User: The target is an ArsR/SmtB family transcription factor from Verminephrobacter aporrectodeae.
Target sequence: MTTHHISTVAHLIGEPVRSVMLISWADGGSWPAGALAEAAGVTAQTASAHLAKLLDGGLLTVQRQGRHRYYRLAGPHVVNALESLAGVRVIGV
Starting nanobody, numbered sequentially: EVQLVESGGGLVQPGGSLRLSCTTSTSLFRIIIMGWYRQAPGKQRELVASILSSGYARYADSMKGRFTISRDNARNTVFLEMNNLTTEDTAVYYCNAYLVTSDYGSPKYWGQGTQVTVSS

A model of the two together, with the target as the first chain:
């Protein structure tokens, strides 16, 4: 992972709406866009835009189940990164 | 401070049913996702079921069709209905929750657990 890749990933997960949405996958689950929109308190249109950015950034995968698309974290590396960030102290010297 | 209190565990015969409850000290609409996990002696804690604030639920594959998770936002309570129990379901069952109220530290909270024992 290069310095530019880290900056790109940090920007993707640091956006206020996206950071709240990421909590929905804390258990490793898979959810449709409507569930994620409601959980984050945003419109379906707004949720779709954020999901697209996370997907394009490689942080999510998506699968069709019937008429709906279900989103999940791309793999254990993403889960581990998010859990590690949740444990980071705010202040370093 | 968020507190999670589980109840409804106990001893049940194989084929029996139990309903677990987890009551929170804060409104469930502030909690993005809640889950039930279980841990048998000598085993790792594993997911049983989880539910989003929107009401969408998911289950571990081995629990499909036997367990139902639901939430009652008016009573700040999440439930796990367990049917057709077997001795392999014997474990301590834990409620957990993730919420958005903390800018620092862990956003994750665990209950103390409730024992479920399936024995003839």
């Amino acid at each position: 992972m290069t310095t530019h890749h880290i900056s790109t990933v940090a920007h993707l997960i640091g956006e206020p709406v996206r950071s709240v949405m990421l909590i929905s996958w804390a258990d490793g689950g898979s959810w449709p866009a409507g569930a994620l929109a409601e959980a984050a308190g945003v419109t379906a249109q707004t949720a779709s835009a954020h999901l697209a950015k996370l997907l394009d950034g490689g942080l999510l995968t998506v699968q069709r189940q019937g008429r709906h698309r279900y989103y999940r974290l791309a793999g254990p590396h993403v889960v581990n990164a998010l859990e590690s960030l949740a444990g980071v102290r705010v202040i370093g010297v | 401070e968020v507190q999670l209190v589980e109840s409804g565990g106990g001893l049940v015969q194989p084929g029996g049913s139990l309903r677990l409850s987890c009551t929170t000290s804060t409104s469930l609409f502030r909690i993005i996702i809640m889950g039930w996990y279980r841990q048998a002696p000598g085993k790792q804690r594993e997911l049983v079921a989880s539910i989003l604030s929107s009401g969408y639920a998911r289950y571990a594959d081995s629990m499909k069709g036997r367990f139902t998770i639901s939430r009652d936002n008016a009573r700040n309570t999440v439930f796990l209905e367990m049917n057709n129990l077997t001795t392999e379901d014997t474990a301590v069952y834990y409620c957990n929750a993730y919420l958005v109220t903390s800018d620092y530290g862990s956003p994750k909270y665990w209950g103390q657990g409730t024992q479920v024992t399936v024995s003839s």

Advisor: All the structures and binding changes discussed here come from computation, not measurement.

User: What does I32Y, in the binder's CDR1, do?

Advisor: Computed binding goes down sharply. The original isoleucine rests against target I23, a hydrophobic helix residue, and with tyrosine the model cannot place the binder reliably. The large aromatic ring may not fit that spot.

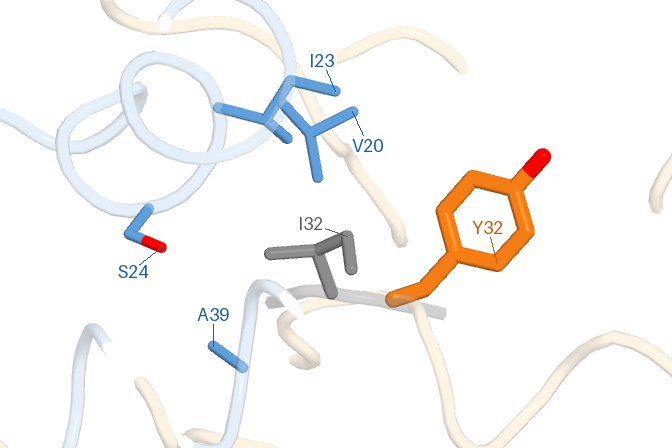
I32Y laid onto the earlier design's pose near target V20, I23, S24 and A39, with the old side chain gray, the new one orange and target residues blue. Throughout, dashed lines are the polar contacts of just the one model drawn; the description keeps to bonds found in a majority of the models.

User: And G105D, in CDR3?

Advisor: Predicted binding is essentially unchanged. The glycine only grazes target A86, and the aspartate finds no lasting partner. Binder R58 also loses its hydrogen bond to the backbone of target D27, at no evident cost. The starting sequence remains the working design.

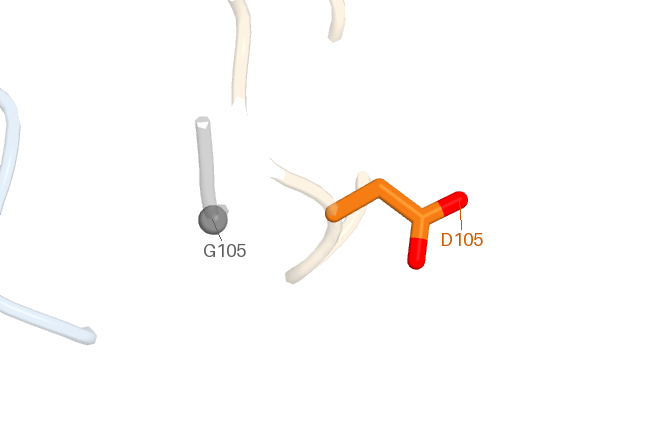
G105D, with no target residue near enough to draw.

User: What about L52K, in CDR2?

Advisor: The modelled interaction gets weaker. Leucine nestles among target S24, W31 and A35, whereas the lysine mutant has no dependable docked arrangement. A charged group is probably unwelcome on this largely nonpolar patch.

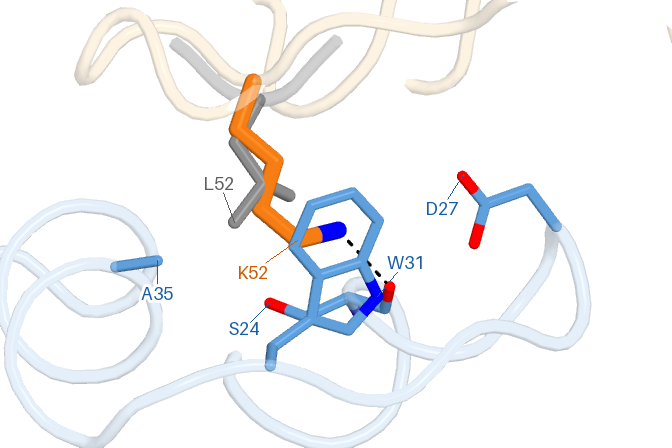
L52K with target S24, D27, W31 and A35.

User: How does I32R fare?

Advisor: It ranks lower than the working design. The hydrophobic contact with target I23 gives way to an uncertain binding position. Arginine is long and charged, which likely makes it a poor partner for an isoleucine.

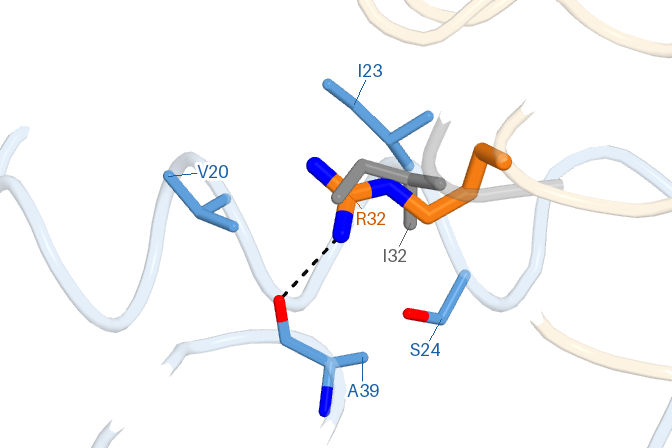
I32R with target V20, I23, S24 and A39.

User: What happens with S50H, in CDR2?

Advisor: This mutant is less likely to bind, by the model. The serine hydrogen-bonds to D27 in a target loop, and with histidine no convincing complex emerges. Histidine can form hydrogen bonds too, but its ring may need more room than there is.

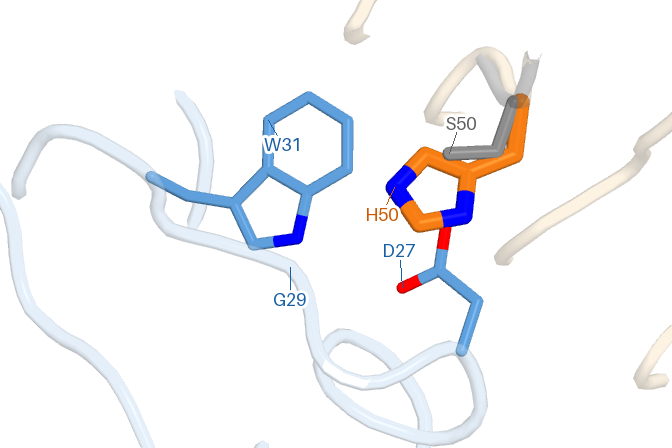
S50H overlaid on the earlier design's pose, beside target D27, G29 and W31.

User: And S50Y?

Advisor: That substitution is predicted to diminish binding too, and the docking is again unreliable. Tyrosine keeps a hydroxyl but holds it much farther from the backbone. Both results suggest that target D27 is best met here by a short hydrogen-bond donor.

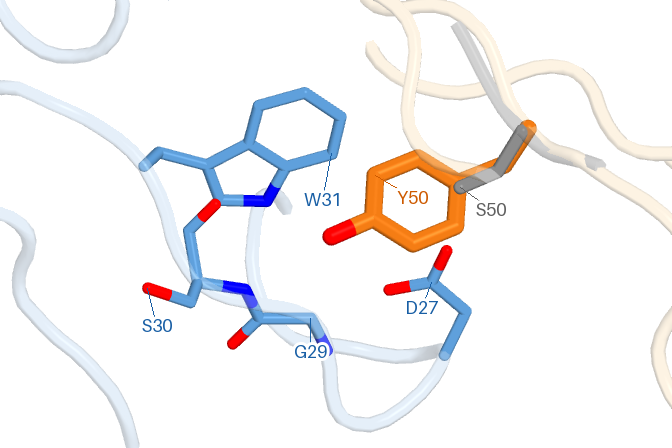
S50Y overlaid on the earlier design's pose, beside target D27, G29, S30 and W31.

User: What does A57R do, further along CDR2?

Advisor: The ranking hardly moves. Alanine and arginine each just brush target W31, so this side chain seems peripheral. Binder L47 picks up a contact with target D27 without apparent benefit, and the substitution is not kept.

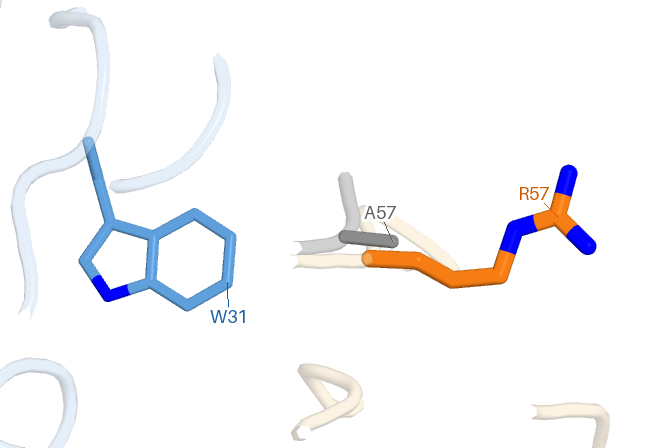
A57R next to target W31.

User: How about L52A?

Advisor: Computed binding goes down. Leucine's contacts with target S24, W31 and A35 are replaced by a poorly defined complex. A lone methyl group presumably leaves that space underfilled, so being nonpolar is not enough.

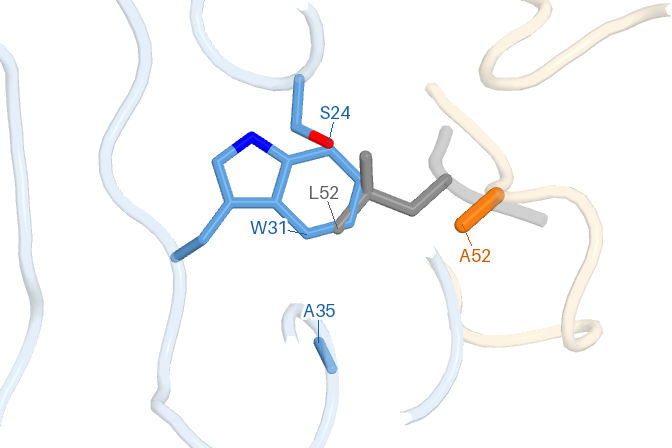
L52A with target S24, W31 and A35.

User: What comes of I32L?

Advisor: The modelled interaction weakens. Isoleucine leans on target I23, but with leucine the model settles on no trustworthy orientation. The two share size and hydrophobicity, so alongside the tyrosine and arginine results, this points to a need for isoleucine's particular shape, branched close to the backbone.

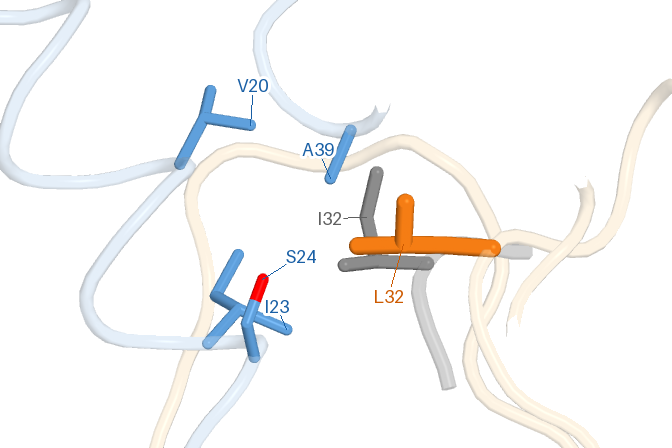
I32L with target V20, I23, S24 and A39.

User: And I33R, the next position in CDR1?

Advisor: It ranks lower. The isoleucine lies against target D27, and although arginine could in principle pair with that acid, the model finds no clear binding mode. Binder R58 already forms a salt bridge with D27, so a second long, positive side chain may crowd the site.

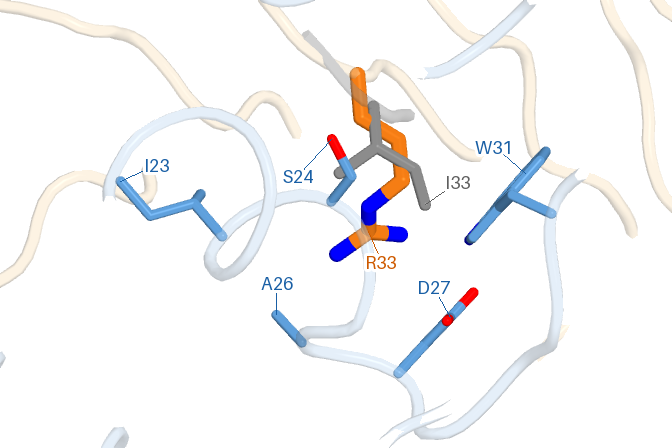
I33R with target I23, S24, A26, D27 and W31.

User: What about M34S, also in CDR1?

Advisor: It is predicted to boost binding. Neither methionine nor serine makes steady contact with the target. Elsewhere, binder I33 gains a contact with target W31, while binder R58 loses its hydrogen bond to the D27 backbone. Position 34 usually faces a nanobody's core, so a subtle shift of the loop is possible, but the contacts do not establish the cause. M34S joins the working design.

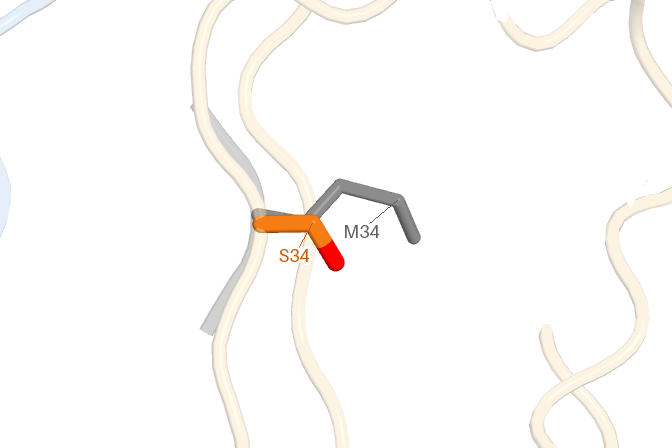
M34S, with no target residue within drawing range.

User: On that background, what does I33L do?

Advisor: The modelled interaction gets stronger. Isoleucine touches target I23, D27 and W31 in this background, while leucine sits against A26 and D27. Binder I32 now reaches target A39, and binder S54 and R58 hydrogen-bond to the backbones of target A35 and D27 respectively, though binder S50 loses some packing against D27. Leucine's different branching may let the surrounding residues seat better. The working design now carries M34S and I33L.

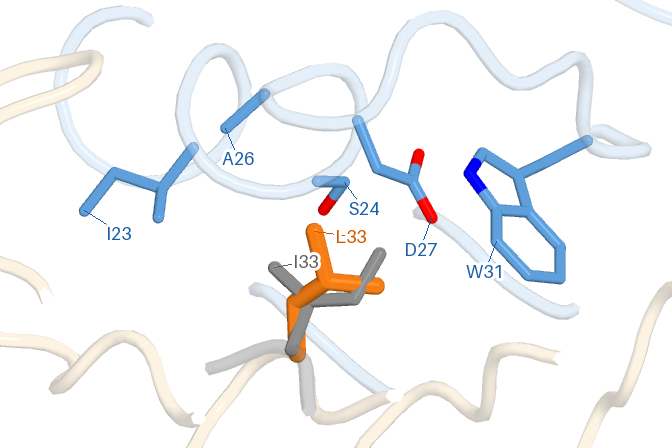
I33L with target I23, S24, A26, D27 and W31.

User: How does Y56R, in CDR2, compare?

Advisor: Computed binding falls. Tyrosine covers target W31, P32 and A35. Arginine keeps W31 and A35 and forms a salt bridge with E38, but lets go of P32. Binder K108 also pairs with target E83, yet the I32 contact with target A39 and the backbone hydrogen bonds made by binder S54 and R58 disappear. Exposed charge pairs apparently cannot make up for the ring's fit and those lost contacts.

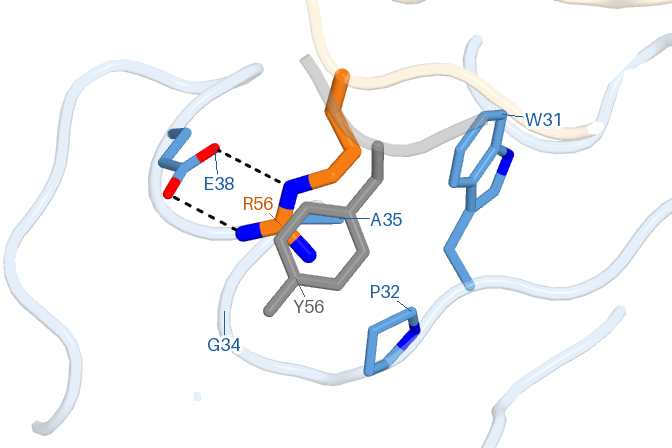
Y56R with target W31, P32, G34, A35 and E38.

User: What is the result for L52V?

Advisor: It ranks far below the working design. Of leucine's partners, target S24, W31 and A35, valine retains only W31, and binder S54 loses its hydrogen bond to the A35 backbone. Valine seems too short to span the patch.

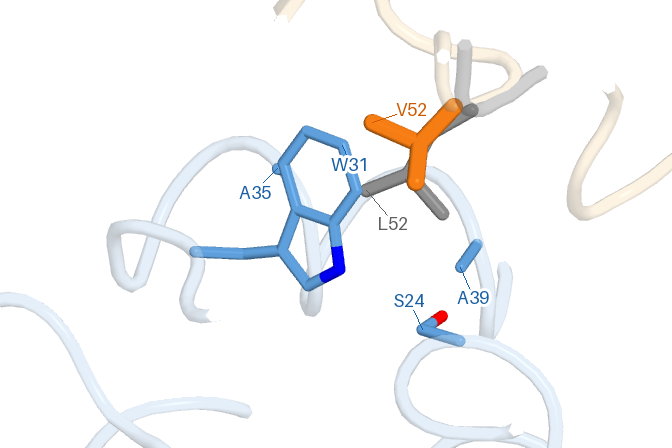
L52V with target S24, W31, A35 and A39.

User: And L52F?

Advisor: This mutant is much less likely to bind, by the model. Where leucine fits among target S24, W31 and A35, phenylalanine yields no credible placement. With smaller, charged and now aromatic replacements all faring worse, the site appears to need a nonpolar side chain of leucine's size and shape.

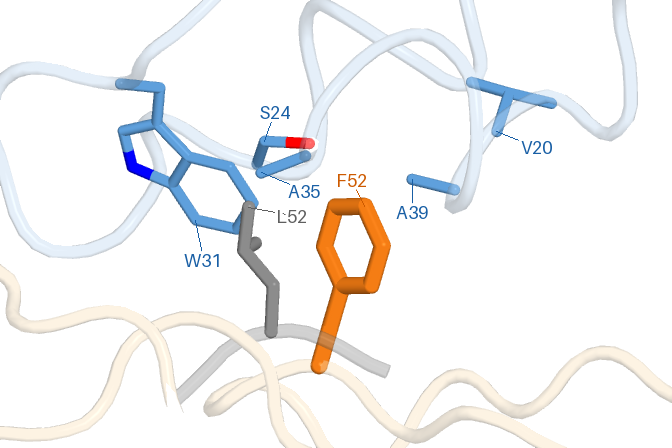
L52F with target V20, S24, W31, A35 and A39.

User: What does S53T do, in CDR2?

Advisor: It is predicted to diminish binding. Serine only skims target A39, and threonine makes fuller contact with it. However, binder I32 loses its own contact with A39, and binder S54 loses its hydrogen bond to the target A35 backbone. The added methyl may gain a local contact by nudging its neighbors out of place.

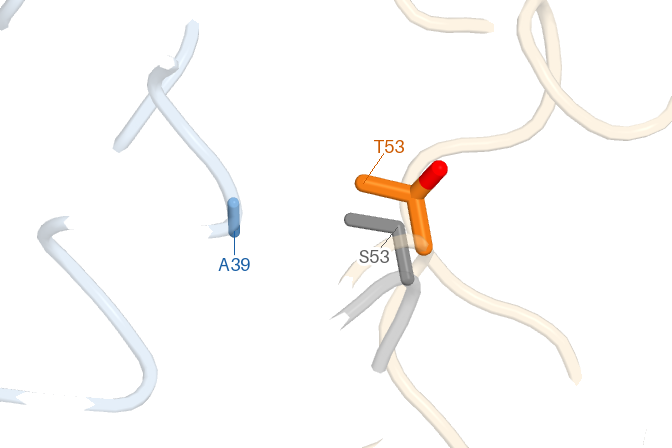
S53T beside target A39.

User: And S54G, next to it?

Advisor: Computed binding goes up. Serine contacts target A35 and E38 and hydrogen-bonds to the A35 backbone, whereas glycine makes only glancing contact with E38. Binder Y56, meanwhile, now lies against E38. Glycine's small size and backbone freedom may help the CDR2 turn settle against the target helix, outweighing the lost hydrogen bond. S54G is carried forward.

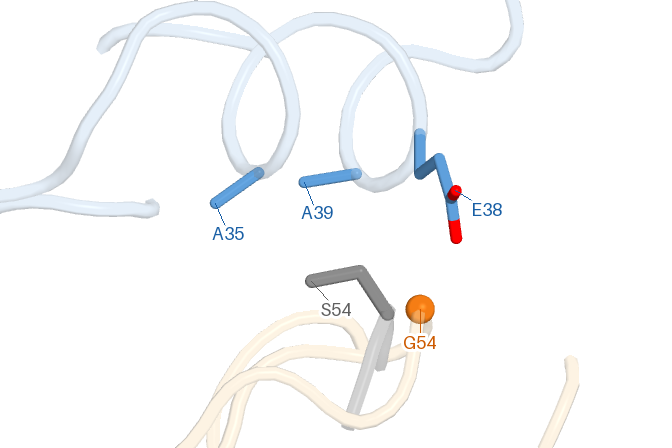
S54G with target A35, E38 and A39.

User: Which design comes out best overall?

Advisor: The one combining I33L, M34S and S54G. It ranks far higher than the start, and its interface is predicted with confidence.
Final sequence: EVQLVESGGGLVQPGGSLRLSCTTSTSLFRIILSGWYRQAPGKQRELVASILSGGYARYADSMKGRFTISRDNARNTVFLEMNNLTTEDTAVYYCNAYLVTSDYGSPKYWGQGTQVTVSS

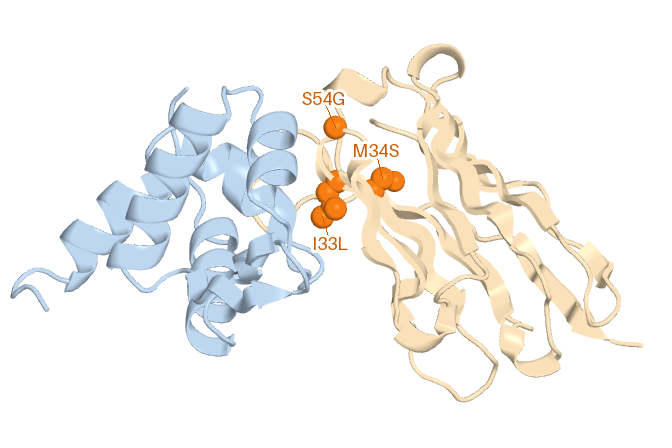
The whole final complex, with the target pale blue, the binder pale orange and side chains that differ from the start as orange spheres.

User: What does this target want from a binder?

Advisor: The predictions favor closely fitted nonpolar side chains around a polar anchor at target D27. Binder position 32 suits isoleucine, against target V20, I23 and A39. Position 52 suits leucine, among target S24, W31, A35 and A39. Position 33 does best with leucine, beside target A26 and D27, and tyrosine at 56 covers target W31, P32, G34, A35 and E38.

At the anchor, the small serine at binder position 50 hydrogen-bonds to D27, while binder R58 supplies a salt bridge and a backbone hydrogen bond. In CDR3, Y98 meets target I23 and A26, D103 meets A86, and Y104 spreads across L22, A26, L73, L82 and E83. R58 and these CDR3 residues are not varied, so their importance is inferred from contacts alone.

The model also prefers glycine at binder position 54 and serine at 34, and is indifferent to A57R and G105D. It disfavors positive charges at 32, 33, 52 and 56, rings at 32, 50 and 52, and shorter side chains at 52. Even conservative swaps such as I32L and S53T lower predicted binding, and a new salt bridge or contact is no sure gain when existing ones are lost with it.